The target is the antibiotic biosynthesis monooxygenase from Streptococcus: MNPEKQAPIMRLFELEPIPSTMERFQKIGKENLLQSINHEEGTLVMASCHYDNPEQQVVFEVYKDEASYREHIQSDHFKTFLDYASDGLKSSRVIILQAELLFEKAERKIFENASTLAIHLAKISLAPENAASFKAILNEEMATSIAKESGVLALFCGRSLEDLSQWYFFEVYQNQEAYQQHIESAHFKKYVQDSADIVLNKEIVTLTGHILVSQGKAQYLS

The starting design is a 63-residue minibinder: SRRRRERNRVFYEVVFEVFFSPDSNLSASERSFLARTLRELLAAFGAAEGRREFLEIYRREFG

A model of the two together, with the target as the first chain:
């Protein structure tokens, strides 16, 4: 952990392309993610996914700091995406997340076809006063998972700025088998047991990955 | 030119903030209208004043 650095910038986007523009969305979106990871050191993670309905797109993004985020939004590839978004999206929504814990394998990751990954978006609610206890439990579990399980690629979480009781998790596993091994592990079961009295609600959604890119440098404990 | 680059930079900053704020729920036609309006105001009034005029219209009509 590097306590002298700014907190990472963490965003989750829910986008619904107008169906006739889906091919343009995918092409412009792919170029945006690839150009970002290749040219922006401070763009740490970008993933493009969708829910069961492919028209319901999810984009997850992590930036090193505010300056890195500003560099990205001024890039030509992001401006091209914004030009598309002006009349190509049926709807768009952002969830602004306060980064809490970021853990991932240290290798740079470029999945131009992320459909073989197991990607989970989890929402967990708890009373805000239990955030520090929950964070300590998560830190032990996430660190162990990344260190001991080759198939656990990334575990990222943050809290909604609009509702600090609401935690969001973006989890990346090599495949479904790796996910199964993870939830059967002693450290995962310990996390479940230790957090049982704190967790008020838990909802997990499986996402289908399109593209996932990462510098392999997202590491943070708030 | 420096003035054109500044207006262009402001355009994309404002568009991003409006299109993707947590409170935004704009339709495609509303986004197109706002982008067009912002370009016109920036062209007419320059970066600083065009931004102010646009935000007043945005808050009044969509706030």
């Amino acid at each position: 952990m590097n306590p002298e650095k700014q907190a990472p910038i963490m965003r989750l986007f829910e986008l619904e392309p107008i169906p006739s523009t889906m091919e343009r969305f995918q092409k412009i979106g792919k170029e945006n993610l690839l150009q970002s990871i290749n040219h922006e050191e401070g763009t740490l993670v970008m993933a493009s996914c969708h829910y069961d309905n492919p028209e319901q797109q999810v984009v997850f993004e992590v930036y090193k700091d505010e300056a890195s985020y500003r560099e990205h939004i001024q890039s030509d590839h992001f401006k091209t995406f914004l030009d598309y978004a002006s009349d190509g999206l049926k709807s768009s929504r952002v969830i602004i997340l306060q980064a809490e814990l970021l853990f991932e394998k240290a290798e740079r990751k470029i999945f131009e076809n992320a459909s073989t990954l197991a990607i989970h978006l989890a929402k967990i609610s708890l009373a805000p006063e239990n955030a520090a206890s929950f964070k300590a439990i998560l830190n032990e579990e996430m660190a162990t998972s990344i260190a001991k399980e080759s198939g656990v690629l990334a575990l990222f979480c943050g809290r909604s700025l609009e509702d600090l009781s609401q935690w969001y998790f973006f989890e990346v596993y090599q495949n479904q088998e790796a996910y199964q091994q993870h939830i059967e592990s002693a450290h995962f079961k310990k996390y479940v047991q230790d957090s049982a009295d704190i967790v008020l609600n838990k909802e997990i959604v499986t996402l289908t990955g399109h593209i996932l890119v990462s510098q392999g440098k997202a590491q943070y404990l708030s | 030119s420096r003035r054109r680059r500044e207006r262009n930079r402001v355009f994309y900053e404002v568009v991003f903030e409006v299109f993707f704020s947590p409170d935004s729920n704009l339709s495609a036609s509303e986004r197109s209208f706002l982008a067009r309006t912002l370009r016109e105001l920036l062209a007419a009034f320059g970066a600083a004043e065009g931004r102010r005029e646009f935000l007043e219209i945005y808050r009044r009509e969509f706030g």

The site spans helical target residues, including Y69, I73, F78, L82 and S86, the loop residue L89, and strand residues such as F13, S92 and V94. The binder meets it with helix 1, the following loop and helix 2. Every structure here is predicted, and every binding verdict is computed from its interface rather than measured. Each mutant is built on and compared with the working design, the best sequence so far.

In the F20L mutant, the binder's predicted hold on the target is far weaker. Binder F20 reaches from the loop to target F13, L15, L82, L89 and S92, and with leucine there the binder cannot be placed reliably. This largely hydrophobic pocket probably needs the broad surface of a ring.

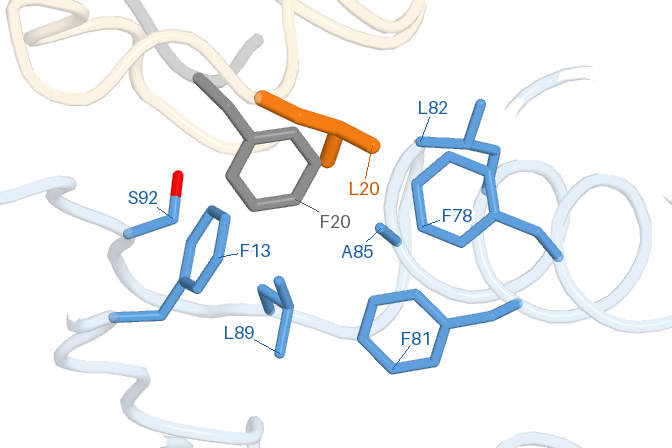
F20L is overlaid on the working design's pose, with the old side chain gray, the new one orange, and target residues including F13, L82 and L89 blue. Only one of the repeated predictions is pictured each time, with dashes for its possible hydrogen bonds; the text counts only contacts that most of the models share.

Predicted binding after L26Y is worse than that of the working design. Binder L26, in the loop, only grazes target K90, yet the mutant has no dependable pose. So slight a contact does not explain the loss.

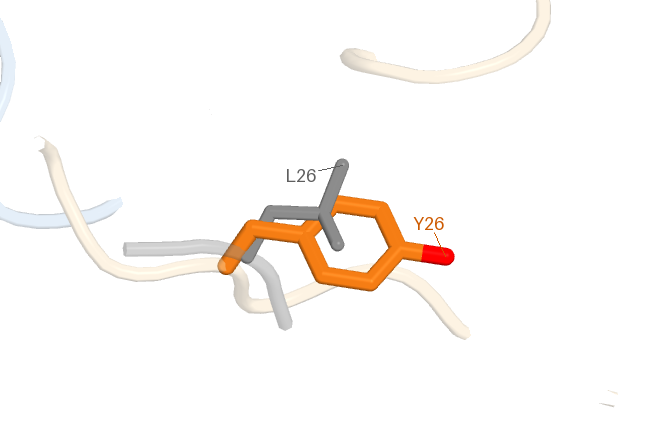
L26Y is shown with no target residue near enough to draw.

For F16Y, the computed binding outlook is positive. In binder helix 1, tyrosine keeps the phenylalanine's packing against target Y69, I73, F78 and L82 and adds a hydrogen bond to Y69. Elsewhere, binder F19 gains contact with target A85, while binder R9 leaves target Q74 and binder S32 loses a hydrogen bond to target S86. The likely benefit is a polar bond added at no cost to the ring's packing. This mutant becomes the working design.

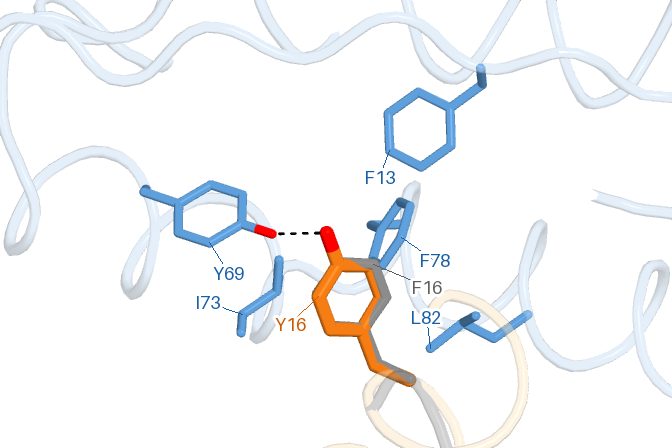
F16Y is shown with target F13, Y69, I73, F78 and L82.

With S27N, the modelled hold is essentially unchanged. Either small polar residue at this binder loop position just brushes target K90. A salt bridge appears between binder R39 and target D83 without clear benefit, and the mutation is not kept.

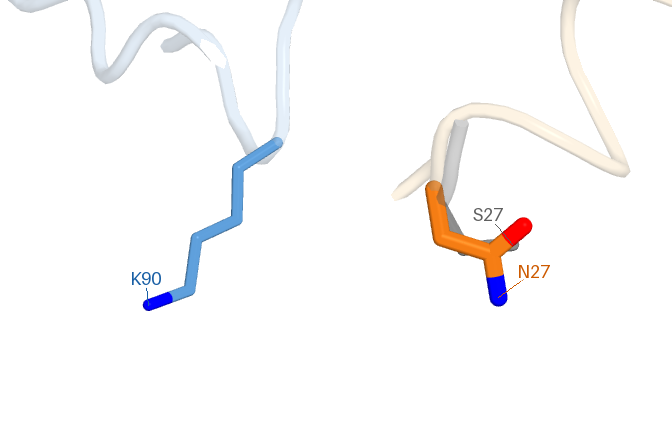
S27N is shown beside target K90.

Binding after Y16F+D23G+E30D+F33W is predicted to be worse than the working design's. Binder position 16 loses its hydrogen bond to target Y69, and binder F19 loses contact with target A85. Loop mutation D23G removes a negative charge near target E162, while positions 30 and 33 in binder helix 2 make no lasting contact before or after. The missing hydroxyl is a plausible cause, given the F16Y result, though the other mutations may contribute.

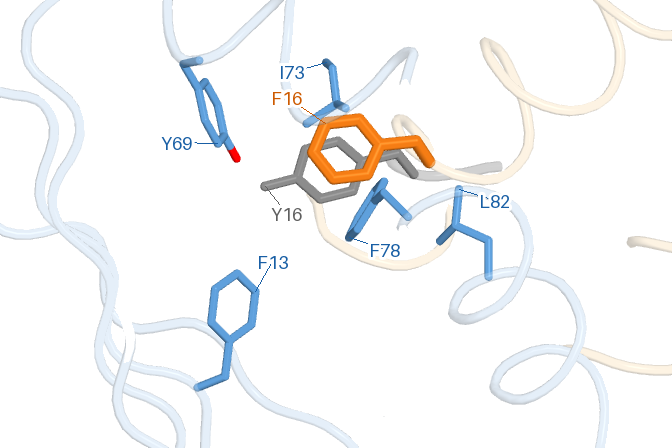
Y16F is shown with target F13, Y69, I73, F78 and L82.

The predicted outlook for R31L is strongly negative. Binder R31, in helix 2, hydrogen-bonds to the backbone of target A85 and L89 and rests against S86 and L89. A leucine side chain cannot donate hydrogen bonds, which may be why no convincing bound arrangement emerges.

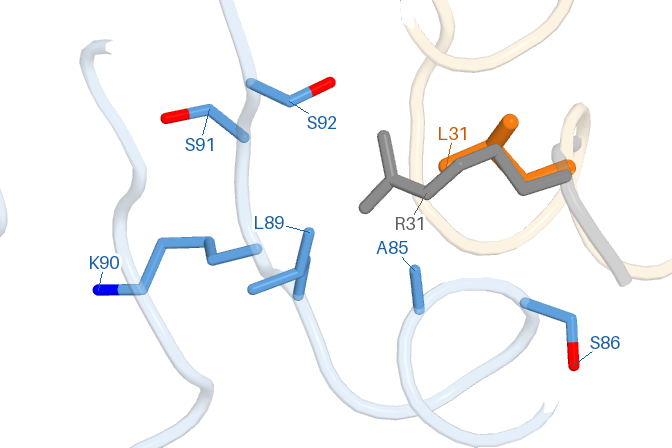
R31L is overlaid on the working design's pose near target A85, S86, L89 and S92.

In the V15L mutant, the computed hold is stronger. Valine in binder helix 1 skims target L82, and the longer leucine also reaches lightly to S86. Binder R31 gains a hydrogen bond to the backbone of target K90. The direct contacts are slight, so the gain may reflect better seating or leucine's greater preference for helices. V15L is carried forward.

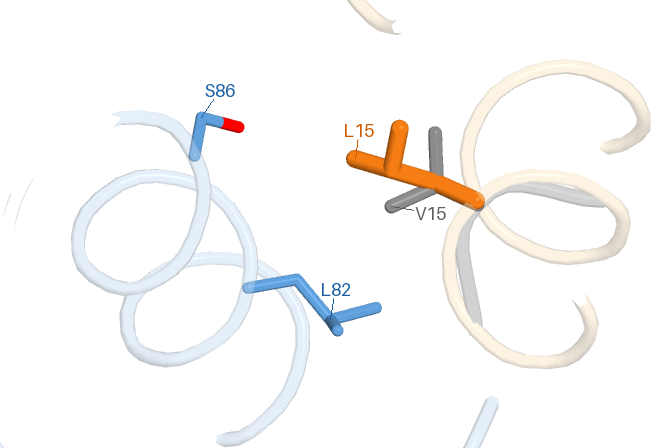
V15L is shown with target L82 and S86.

Expected binding after Y16I falls far below that of the working design. Binder Y16 both bonds to target Y69 and lies against I73, F78 and L82, whereas the mutant's placement is uncertain. Short, branched isoleucine presumably cannot span the patch, so hydrophobicity alone seems insufficient.

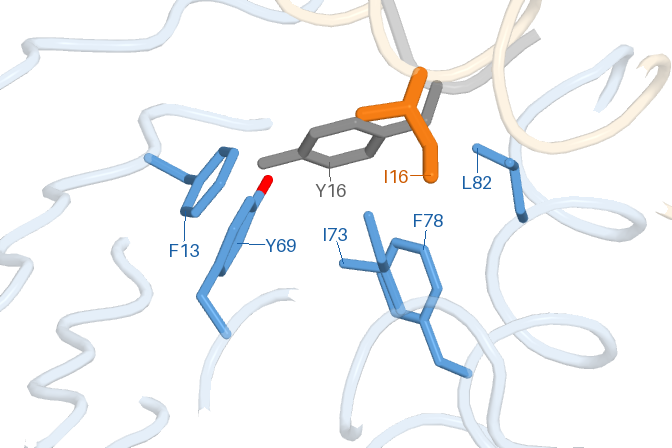
Y16I is shown with target F13, Y69, I73, F78 and L82.

For Y12W, the modelled outlook is strongly negative. Y12, in binder helix 1, lies along target K79, L82 and D83 and hydrogen-bonds to D83. With tryptophan, no reliable complex is predicted. Its larger ring may fit poorly, and it lacks the hydroxyl that suits an aspartate partner.

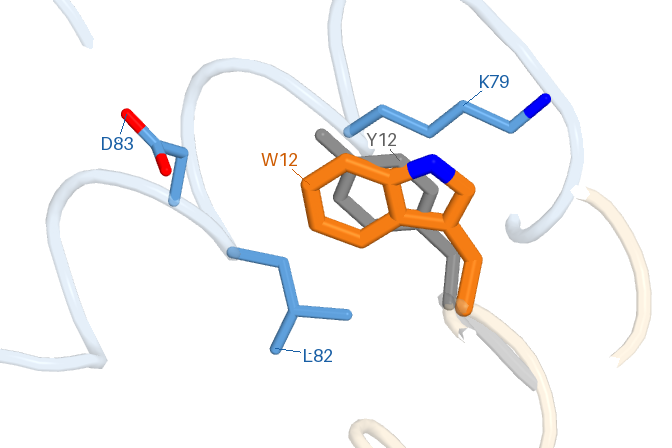
Y12W is shown with target K79, L82 and D83.

In Y16M+F20L+L26T+S27E, the predicted hold is far weaker. The binder gives up the rings that meet target Y69 and F13, changes two loop residues at the fringe of target K90, and has no well-defined pose. F20L is very damaging alone and could account for this, so we learn little about the other mutations.

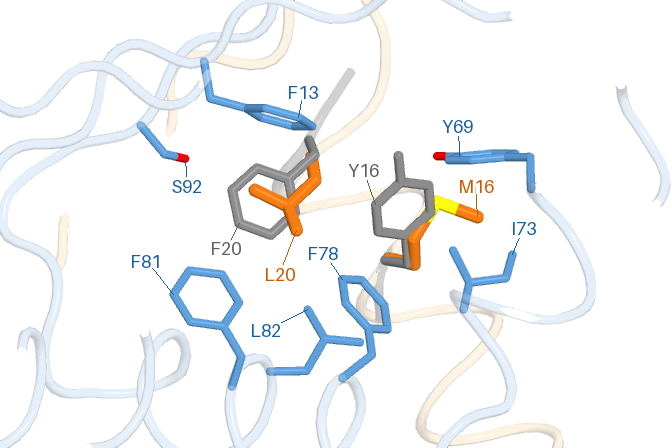
F20L and Y16M are shown with target residues including F13, Y69, F81 and L82.

Computed binding after R31N is far worse than the working design's. Binder R31 now hydrogen-bonds to the backbone of target A85, L89 and K90, and the mutant cannot be positioned with confidence. Asparagine can donate hydrogen bonds but is much shorter. Together with R31L, this suggests that the position needs both reach and donor groups.

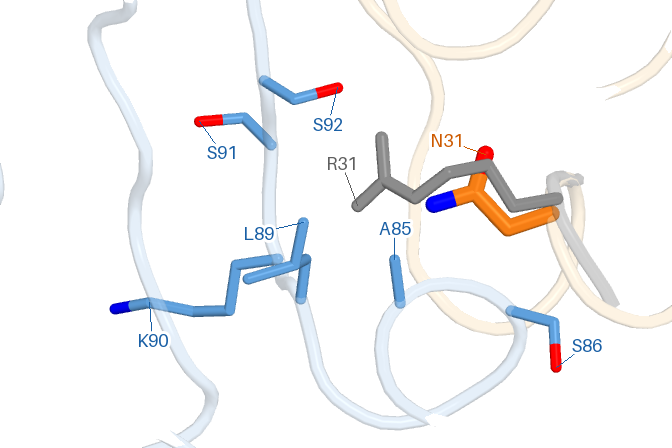
R31N is shown with target residues including A85, L89 and K90.

The outlook for F19D is predicted to be strongly negative. F19, in binder helix 1, covers target A85 and S86, and its backbone hydrogen-bonds to target S92. The mutant yields no trustworthy pose, probably because aspartate removes that cover and brings a charge that is costly to bury.

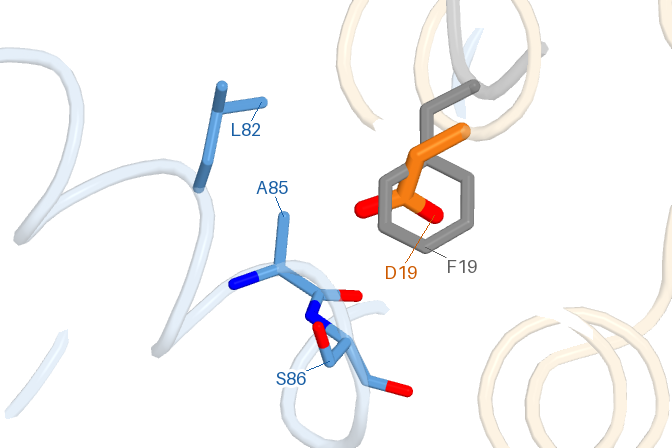
F19D is overlaid on the working design's pose near target L82, A85 and S86.

With L15V+Y16H+S21E+L26F, the modelled hold is weaker. Binder H16 keeps the hydrogen bond to target Y69 but no longer packs against it, while binder V15 presses on target L82 and S86. In the binder loop, position 21 trades a light touch on target V94 for a salt bridge to target R11 and a hydrogen bond to Y69, and position 26 leaves target K90. The pose shifts: binder F19, F20 and L38 gain contacts, but F20 loses target S92, and binder R31 loses its bonds to target A85 and L89. The new contacts apparently fail to repay the lost ones, though no single mutation can be blamed.

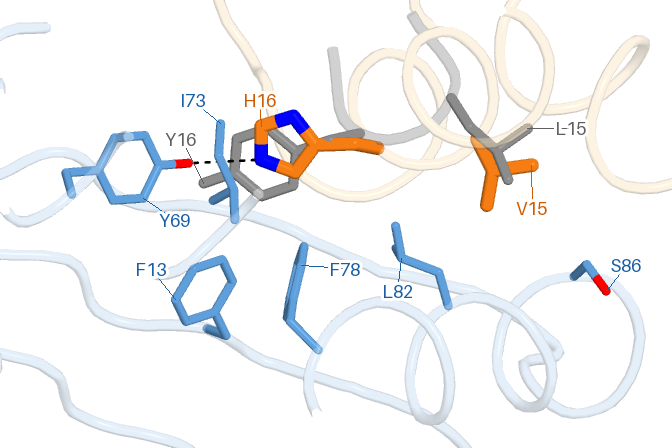
Y16H and L15V are shown with target residues including Y69, F78, L82 and S86.

For F11Y+D23G+S27N+S29E, the computed outlook is positive. D23G removes the binder's negative charge near target E162. Binder Y11 in helix 1 newly grazes target D83, binder N27 brushes target L89 as well as K90, and position 29 in helix 2 still has no steady partner. Binder R31 gains a hydrogen bond to target S92, losing those to A85 and K90 and its packing on L89. Relief of repulsion is a reasonable guess, but D23G also appears in a poorer mutant and is never tested alone. All four mutations are carried forward.

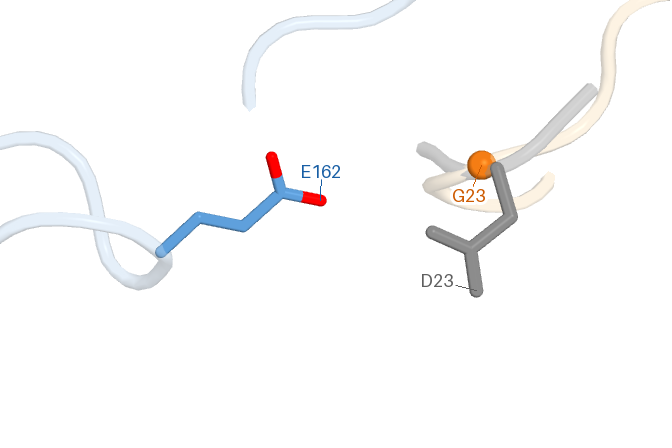
D23G is shown beside target E162.

In the S21V mutant, the predicted hold is about the same. Serine and valine at this binder loop position both make only glancing contact with target V94, so the added hydrophobic surface seems to go unused. Serine stays.

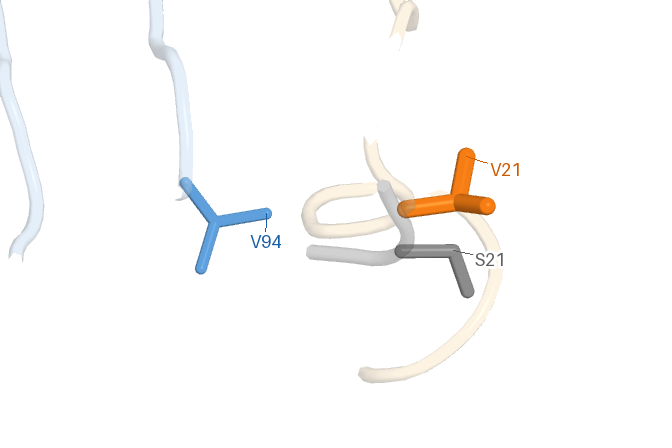
S21V is shown beside target V94.

The best design overall is F11Y+V15L+F16Y+D23G+S27N+S29E, with a confidently modelled interface and far better predicted binding than the start: SRRRRERNRVYYEVLYEVFFSPGSNLNAEERSFLARTLRELLAAFGAAEGRREFLEIYRREFG

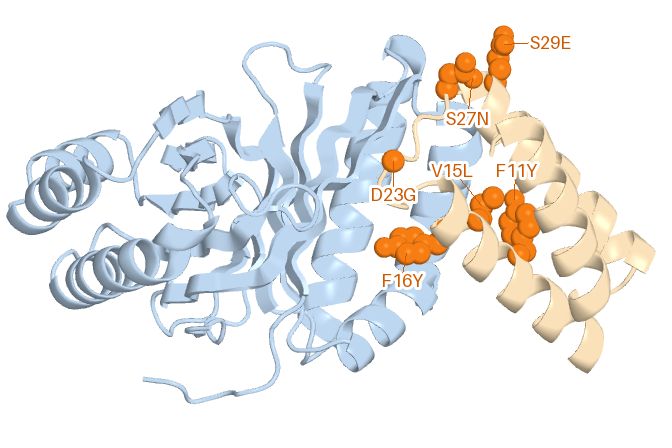
The final complex shows the target in pale blue and the binder in pale orange, with side chains that differ from the start as orange spheres.

The predictions favor a binder that sets aromatic side chains around target L82. Binder positions 12 and 16 favor tyrosine, which packs while hydrogen-bonding to target D83 and Y69, respectively. Positions 19 and 20 favor phenylalanine, one over target A85 and S86 and the other in the pocket of target F13, F81, L82 and L89. Position 31 favors arginine, long enough to bond to target S92 and the L89 backbone. Binder P22 rests on target V94 and I96, and binder S32 pairs backbones with target S86, though neither is varied.

At the binder's margins, the predictions favor leucine at 15 and 26, tolerate the small substitutions S21V and S27N, and may prefer no negative charge near target E162. They argue against replacing the central rings with aliphatic or charged residues, enlarging position 12 to tryptophan, or shortening the side chain at 31.